An arginine on a loop, with a tyrosine beside it, was the most distinctive residue of this site on a YraN family protein from Rhodanobacteraceae. The binder was a 67-residue helical miniprotein. All structures here were modelled, and every effect on binding is a prediction drawn from them rather than a measurement.

Target sequence: MRAAGALFEQRACAELQRAGLKLLDRNYTTRYGEIDLVMLDRDTVAFVEVRHRLTNSHGHAATTVTASKQRKLVQTAELWLATHPYYGNHPCRFDVVSYDGPVDRAEMAWWKQAFDAM

Starting binder sequence: MEKEKESKNLAKYLKREYPEKVKKIKDEEEIKKLAKEIVKKDFLGKEKYYPIVVRSLRFLVKIFRKQ

Backbone model:
């Protein structure tokens, strides 16, 4: 079985690059968790979570990032910033890119600042 | 091209997460030993993070000794 998550991560990266963002890192992993994409949006570092659902239901709860997942993403982002000092004082945000539907016609949505990280 | 710099953010992280180990550092050998442990644990053994962890620990030891 192919890694469908990697496919959608690649699609999300391409779409964000078309929107003018620059790729800084991908699949960044620490003991606290992982971040699918790290992108630069002008002066802002965007930490991006990419999600895919096969169903064609429109459950907006599936795009909600749980408090537990938010904590993991924040800790992982903290280490990314700590190990990339050039970006250490840049503003940052957490985005979600969702794909809903079958692989060949999934609908994309990009949620800038999907949650407010402290 | 800028060479390696200590990361003040990484130093803050290390002081918060490893306060007792940082306080006990006496010399360069202990810095290198702790840096290897941190890279193994926090960065999943990815050796590319070893240099910045070492520099951040050196920064903390220098600041700690100045009080």
């Amino acid at each position: 079985m192919r890694a469908a998550g990697a496919l959608f991560e690649q699609r999300a990266c391409a779409e964000l690059q078309r929107a003018g963002l620059k790729l800084l890192d991908r699949n960044y992993t620490t003991r606290y968790g992982e971040i699918d994409l790290v992108m630069l949006d002008r002066d802002t570092v965007a930490f991006v979570e990419v999600r895919h659902r096969l169903t064609n239901s429109h459950g907006h709860a599936a795009t909600t990032v749980t408090a537990s997942k938010q904590r993991k993403l924040v800790q992982t982002a903290e280490l990314w910033l700590a190990t990339h000092p050039y970006y250490g004082n840049h503003p940052c945000r957490f985005d979600v890119v969702s794909y809903d539907g079958p692989v060949d016609r999934a609908e994309m949505a990009w949620w800038k600042q999907a949650f407010d990280a402290m | 091209m800028e060479k390696e710099k200590e990361s003040k953010n990484l130093a803050k992280y290390l002081k918060r997460e490893y306060p007792e180990k940082v306080k006990k550092i006496k010399d360069e050998e202990e810095i290198k030993k702790l840096a290897k442990e941190i890279v193994k644990k926090d960065f999943l053994g990815k050796e590319k993070y070893y240099p910045i962890v070492v520099r951040s620990l050196r920064f903390l030891v220098k600041i700690f000794r100045k009080q």

That arginine, target Arg31, lay between strand residues Tyr28 to Thr30 and loop residue Tyr32. The rest of the site was a helical surface running from Glu78 to Gly88. In the starting model, binder Lys41, Asp42 and Leu44 gathered around Arg31, while Phe43 packed on target Leu79 and Thr83. From the binder's first helix, Asn9 and Leu10 met Ala82, Tyr13 hydrogen-bonded to Tyr32, and Arg16 paired with Glu78. From its fourth helix, Tyr49 and Ile52 rested on Thr83. Every substitution below was made in the binder, on the best design so far.

## Variant 1: Lys41Glu/Leu44Gly

Lys41Glu/Leu44Gly gave a much poorer predicted binder than the starting design, with no reliable placement on the target. Lys41, in the third helix, had packed against target Arg31 despite their like charges, and loop residue Leu44 had covered target Thr29, Thr30 and Arg31. Glycine removes that cover and loosens a backbone, but the two substitutions could not be judged separately here.

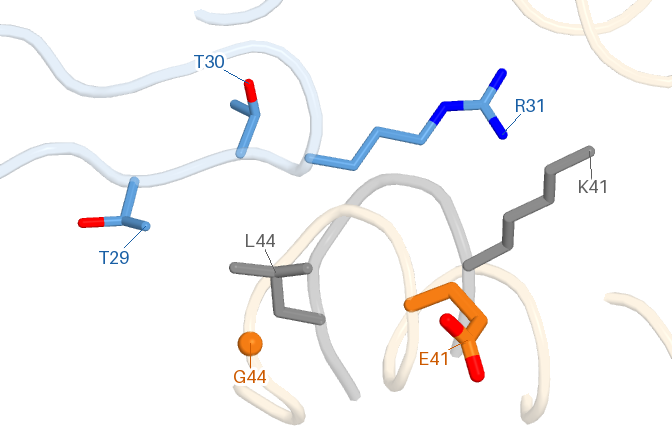
Lys41Glu/Leu44Gly is shown beside target Thr29, Thr30 and Arg31, with old side chains in gray, new ones in orange and target residues in blue. These views use one predicted model apiece and draw its polar contacts as dashes; the discussion ignores those that don't recur across predictions.

## Variant 2: Lys5Ile

With Lys5Ile, the modelled interface was about as good as before. Lys5, in the binder's N-terminal loop, had made no lasting contact, whereas isoleucine packed on target Pro85. A nonpolar side chain suits a proline ring, but this contact brought no clear gain, and the substitution was not kept.

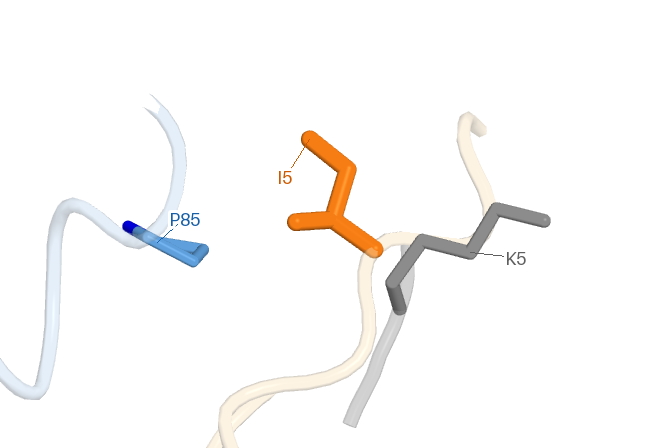
Lys5Ile is shown with target Pro85.

## Variant 3: Leu10Tyr

Leu10Tyr was computed to be strongly unfavorable. Leucine had packed on target Ala82, and tyrosine reached Thr83 as well. Binder Asn9 and Tyr13 also gained contacts on the target's helical surface, but packing was lost between Tyr13 and target Tyr32, Asp42 and target Arg31, and Tyr49 and target Thr83. The larger ring probably shifted the binder at the expense of its fit elsewhere.

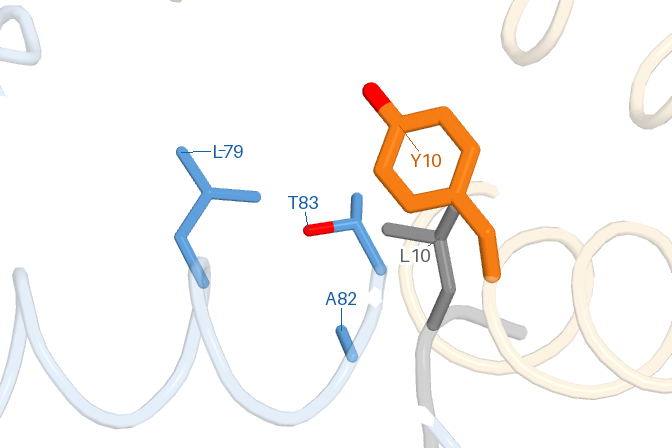
Leu10Tyr is shown with target Leu79, Ala82 and Thr83.

## Variant 4: Lys41Glu

Lys41Glu alone made a poorer predicted binder. A negative charge near target Arg31 might have seemed preferable to a positive one, yet glutamate hardly reached the arginine on which lysine had packed. The long lysine side chain apparently offered enough packing to outweigh the repulsion. The setback was smaller than in variant 1, suggesting that Leu44Gly had added harm there.

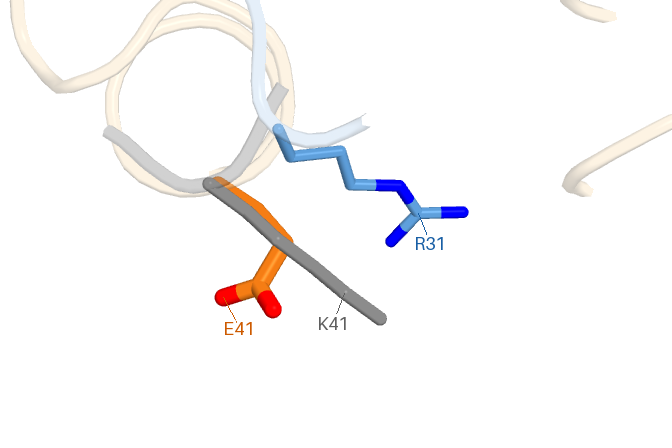
Lys41Glu is shown with target Arg31.

## Variant 5: Ile52Thr

The modelled interface deteriorated sharply with Ile52Thr, and the binder's position became uncertain. Ile52 had packed on target Thr83 and Pro85 from the fourth helix. Threonine keeps the branched shape but is smaller and more polar, so this patch probably needed isoleucine's nonpolar bulk.

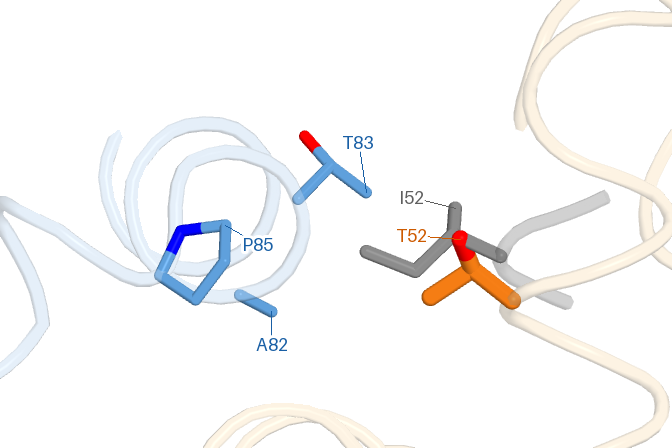
Ile52Thr is shown with target Ala82, Thr83 and Pro85.

## Variant 6: Leu44Gln

Leu44Gln was a far poorer predicted binder, for which no convincing bound arrangement emerged. Leucine had lain across target Thr29, Thr30 and Arg31. Although those residues are polar, their carbon atoms offer a surface for hydrophobic packing, which glutamine's amide presumably suited less well.

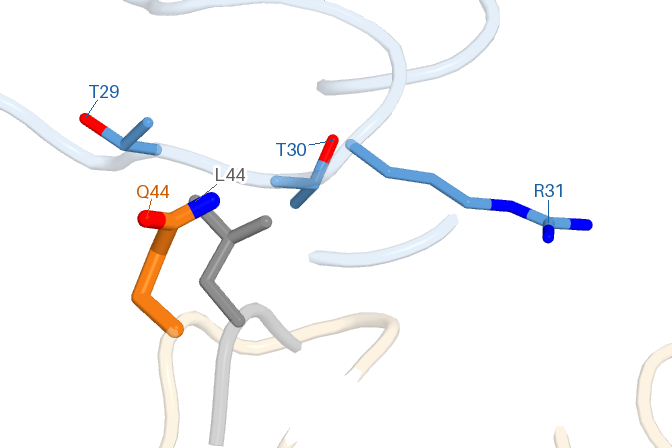
Leu44Gln is shown with target Thr29, Thr30 and Arg31.

## Variant 7: Asn9Arg

With Asn9Arg, the modelled interface improved. Asparagine had touched only target Ala82, while arginine packed along Leu81, Ala82 and Gly88 and hydrogen-bonded to the Gly88 backbone. Its length and terminal hydrogen-bond donors seemed to suit this surface, even though binder Arg16 lost its salt bridge to target Glu78. This became the best design so far.

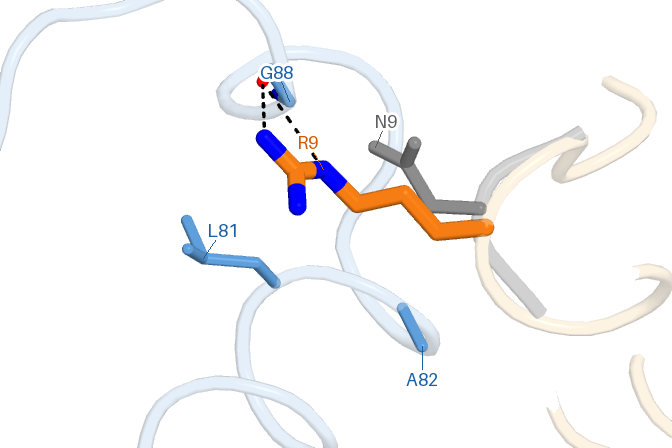
Asn9Arg is shown with target Leu81, Ala82 and Gly88.

## Variant 8: Tyr49Val

Tyr49Val was computed to be highly unfavorable, leaving the binder without a dependable pose. Tyrosine had spanned target Tyr28 and Thr83. Valine is much shorter and, being branched next to the backbone, is a mediocre helix former, but the cause of the decline could not be read from the contacts.

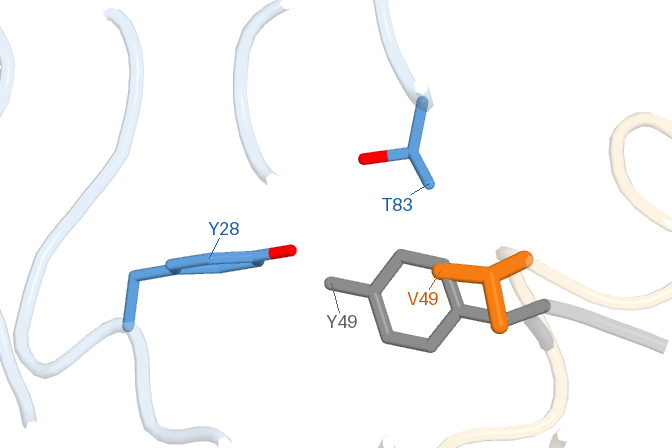
Tyr49Val is shown with target Tyr28 and Thr83.

## Variant 9: Glu6Phe/Arg9Tyr

Glu6Phe/Arg9Tyr made the modelled interface deteriorate greatly. Loop position 6 only grazed target Pro85 with either side chain. Tyr9 still packed on target Ala82 and Gly88, but lacked arginine's Leu81 contact and backbone hydrogen bond. Binder Arg16 regained its salt bridge with target Glu78, while Tyr49 left target Tyr28. Losing arginine was the likelier cause, though neither substitution was tested alone.

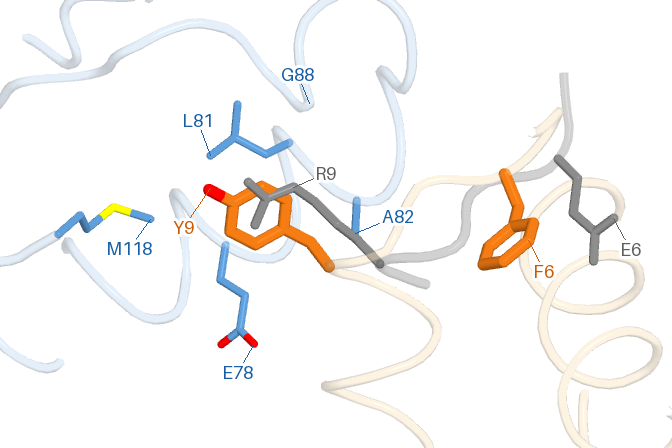
Glu6Phe/Arg9Tyr is shown with target Glu78, Leu81, Ala82, Gly88 and Met118.

## Variant 10: Glu6Ala/Leu10Phe

Predicted binding was much poorer with Glu6Ala/Leu10Phe. Alanine packed on target Pro85, which glutamate had only brushed, and phenylalanine added target Leu79 to leucine's contact with Ala82. Binder Glu2 also met target Tyr86, and Arg16 again paired with Glu78. These gains did not explain the result, although the decline echoed that of the earlier aromatic residue at position 10.

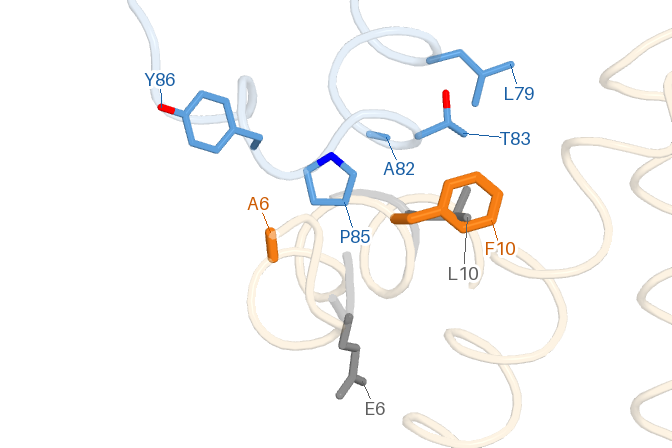
Glu6Ala/Leu10Phe is shown with target Leu79, Ala82, Thr83, Pro85 and Tyr86.

## Variant 11: Leu10Phe

On its own, Leu10Phe was computed to be very unfavorable, and the complex could not be modelled with confidence. Phenylalanine was therefore sufficient for a large decline without Glu6Ala. Since tyrosine had also fared badly, the space beside target Ala82 probably accommodated leucine better than a rigid ring.

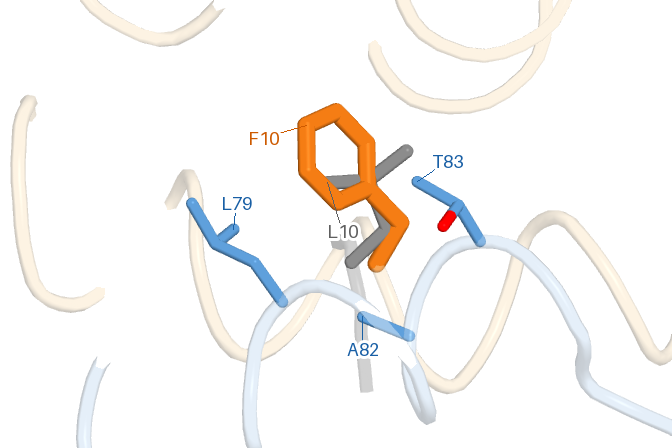
Leu10Phe is shown with target Leu79, Ala82 and Thr83.

## Variant 12: Glu17Ile/Leu44Trp

Glu17Ile/Leu44Trp produced a far poorer predicted binder with no settled pose. Glu17, in the first helix, had only skimmed target Arg31 and Tyr32, whereas Leu44 had packed on Thr29, Thr30 and Arg31. Tryptophan is hydrophobic but may have been too bulky for leucine's place, and Glu17Ile could also have contributed.

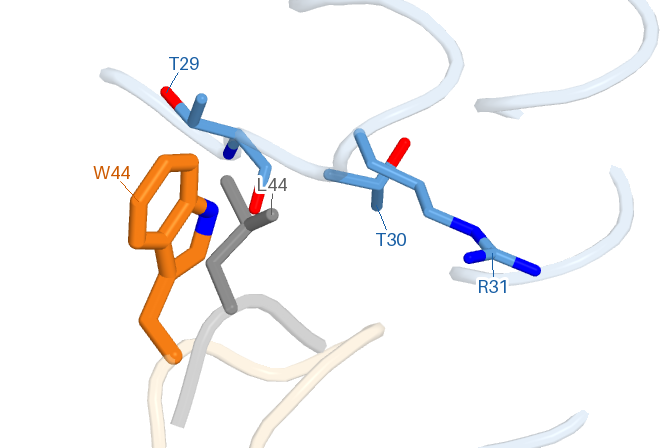
Leu44Trp is shown with target Thr29, Thr30 and Arg31.

## Variant 13: Tyr13Ala/Leu44His

Under Tyr13Ala/Leu44His, the modelled interface deteriorated severely and the docking became unreliable. Alanine could not reproduce Tyr13's hydrogen bond to target Tyr32 or its packing across Tyr32 and Leu79. Histidine put a polar ring where leucine had covered target Thr29 to Arg31. Either loss could have accounted for the outcome.

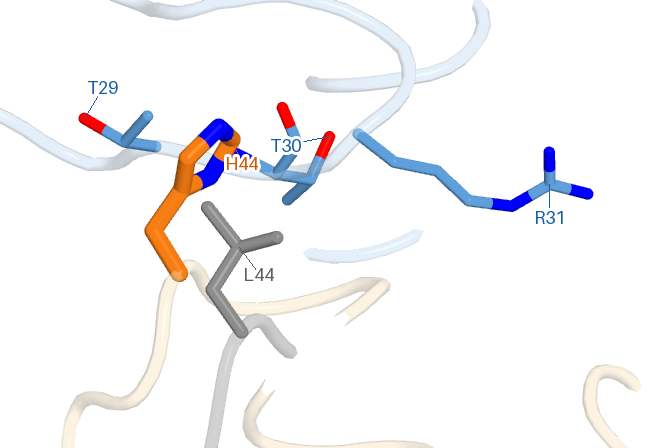
Leu44His is shown with target Thr29, Thr30 and Arg31.

## Variant 14: Tyr49Asp

Tyr49Asp was computed to be favorable. Aspartate gave up tyrosine's packing on target Tyr28 and only grazed Thr83, while binder Lys46 recovered a hydrogen bond to the target Thr29 backbone seen in the starting model. The aromatic packing was thus dispensable. Aspartate may have helped the neighboring loop settle where valine had not, though the contacts left that unproven. The substitution joined Asn9Arg in the best design so far.

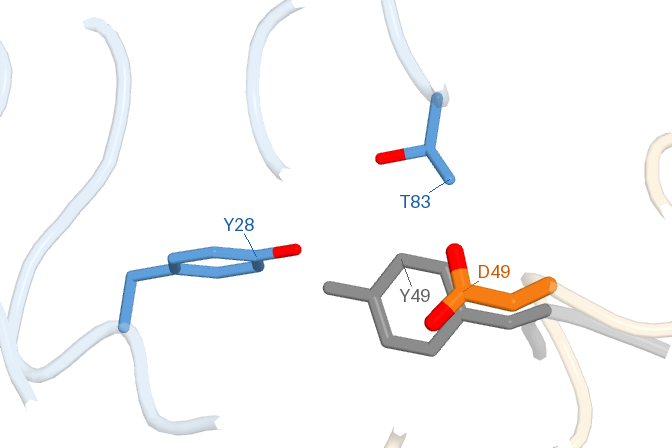
Tyr49Asp is shown with target Tyr28 and Thr83.

## Variant 15: Glu17Leu/Asp42Glu

Glu17Leu/Asp42Glu was a much poorer predicted binder and had no trustworthy pose. Glu17 had been in marginal contact with target Tyr32. Asp42, in the third helix, had held target Arg31 through packing, a salt bridge and a hydrogen bond between their backbones. Glutamate keeps the charge but is longer, which may have upset that geometry, although Glu17Leu could not be excluded as a cause.

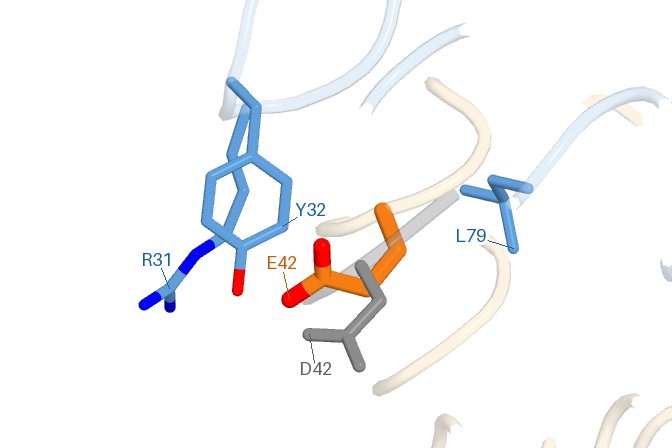
Asp42Glu is shown with target Arg31, Tyr32 and Leu79.

## Variant 16: Lys5Ile/Ile25Val

Lys5Ile/Ile25Val made the modelled interface improve. By this stage Lys5 packed on target Pro85, and isoleucine extended that contact to Tyr86. Loop position 25 had no lasting target contact with either side chain. The added nonpolar packing was a plausible explanation, but Lys5Ile had been neutral in the starting design, so the intervening substitutions or Ile25Val may have mattered. Both were carried forward.

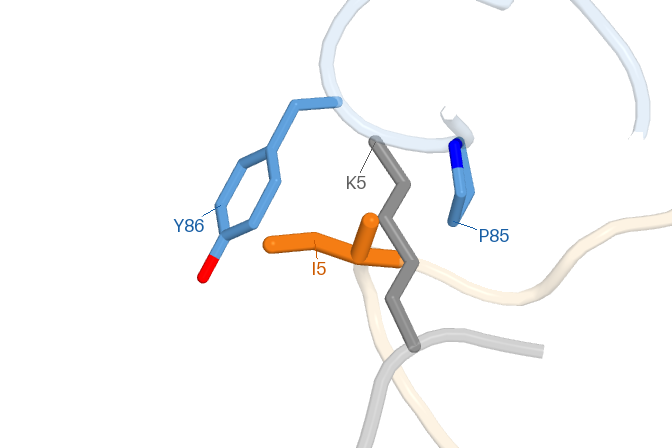
Lys5Ile is shown with target Pro85 and Tyr86.

## Variant 17: Arg9Glu

Arg9Glu was computed to be markedly unfavorable. In the best design so far, Arg9 formed a salt bridge with target Glu78 in addition to its contacts with Leu81, Ala82 and Gly88. Glutamate retained only the Ala82 packing, and binder Ile5 slipped off target Tyr86. A shorter acidic side chain, unable to donate the backbone hydrogen bond and probably repelled by Glu78, seemed ill matched to this surface.

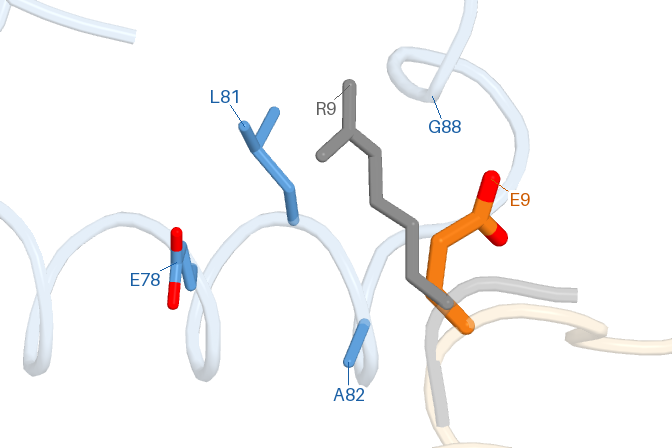
Arg9Glu is shown with target Glu78, Leu81, Ala82 and Gly88.

## Variant 18: Asp42Arg/Lys48Gln

With Asp42Arg/Lys48Gln, the modelled interface deteriorated greatly, and no credible pose remained. Arginine replaced the salt-bridge partner of target Arg31 with a longer side chain of the same charge as Arg31. Lys48, in the fourth helix, had scarcely touched target Asp25. The charge reversal was the more likely cause, though it was not isolated.

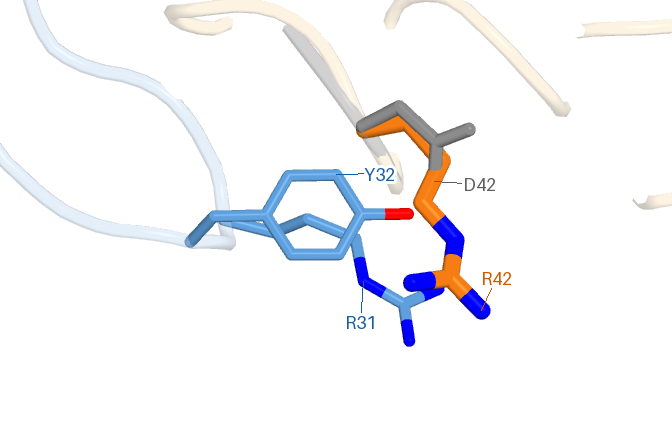
Asp42Arg is shown with target Arg31 and Tyr32, with the variant laid onto the earlier design's pose.

## The final design and what the target favored

The best design overall was variant 16, carrying Lys5Ile/Asn9Arg/Ile25Val/Tyr49Asp. It was a far better predicted binder than the starting design, and its interface was modelled with confidence.

Final binder sequence: MEKEIESKRLAKYLKREYPEKVKKVKDEEEIKKLAKEIVKKDFLGKEKDYPIVVRSLRFLVKIFRKQ

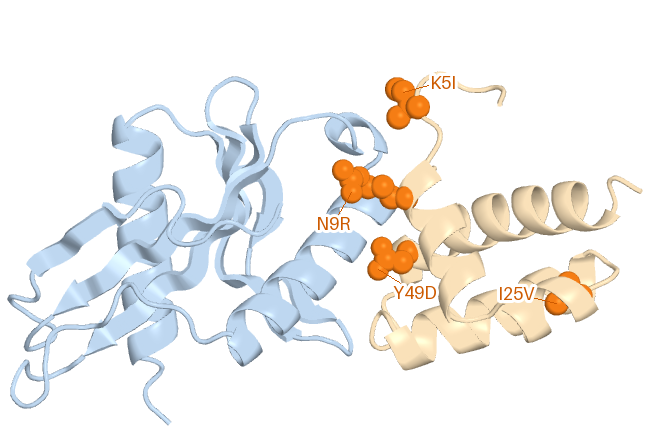
The whole final complex is shown with the target in pale blue, the binder in pale orange and the side chains that differ from the start as orange spheres.

Around target Arg31, the predictions favored leucine at binder position 44 and lysine over glutamate at 41. They also supported keeping the short, acidic Asp42 against Arg31 and the hydrogen-bonding ring of Tyr13 against target Tyr32, although those positions were changed only alongside others. Binder Phe43 on Leu79 and Thr83, and the hydrogen bonds from Ser7 and Lys46 to the target backbone, persisted but were never tested by substitution.

On the target's helical surface, the predictions favored arginine at binder position 9, long enough to reach Glu78, Leu81 and the Gly88 backbone. They favored aliphatic packing nearby, with Leu10 on target Ala82, Ile52 on Thr83 and Pro85 and, less certainly, Ile5 on Pro85 and Tyr86. At position 49 they preferred aspartate, despite its minimal contact.

They argued against aromatic rings at binder position 10, an acid at 9 or 41, valine at 49, and polar replacements for Leu44 or Ile52. Additional contacts or an apparently complementary charge did not ensure better predicted binding, and the shape and reach of each side chain seemed to matter as much.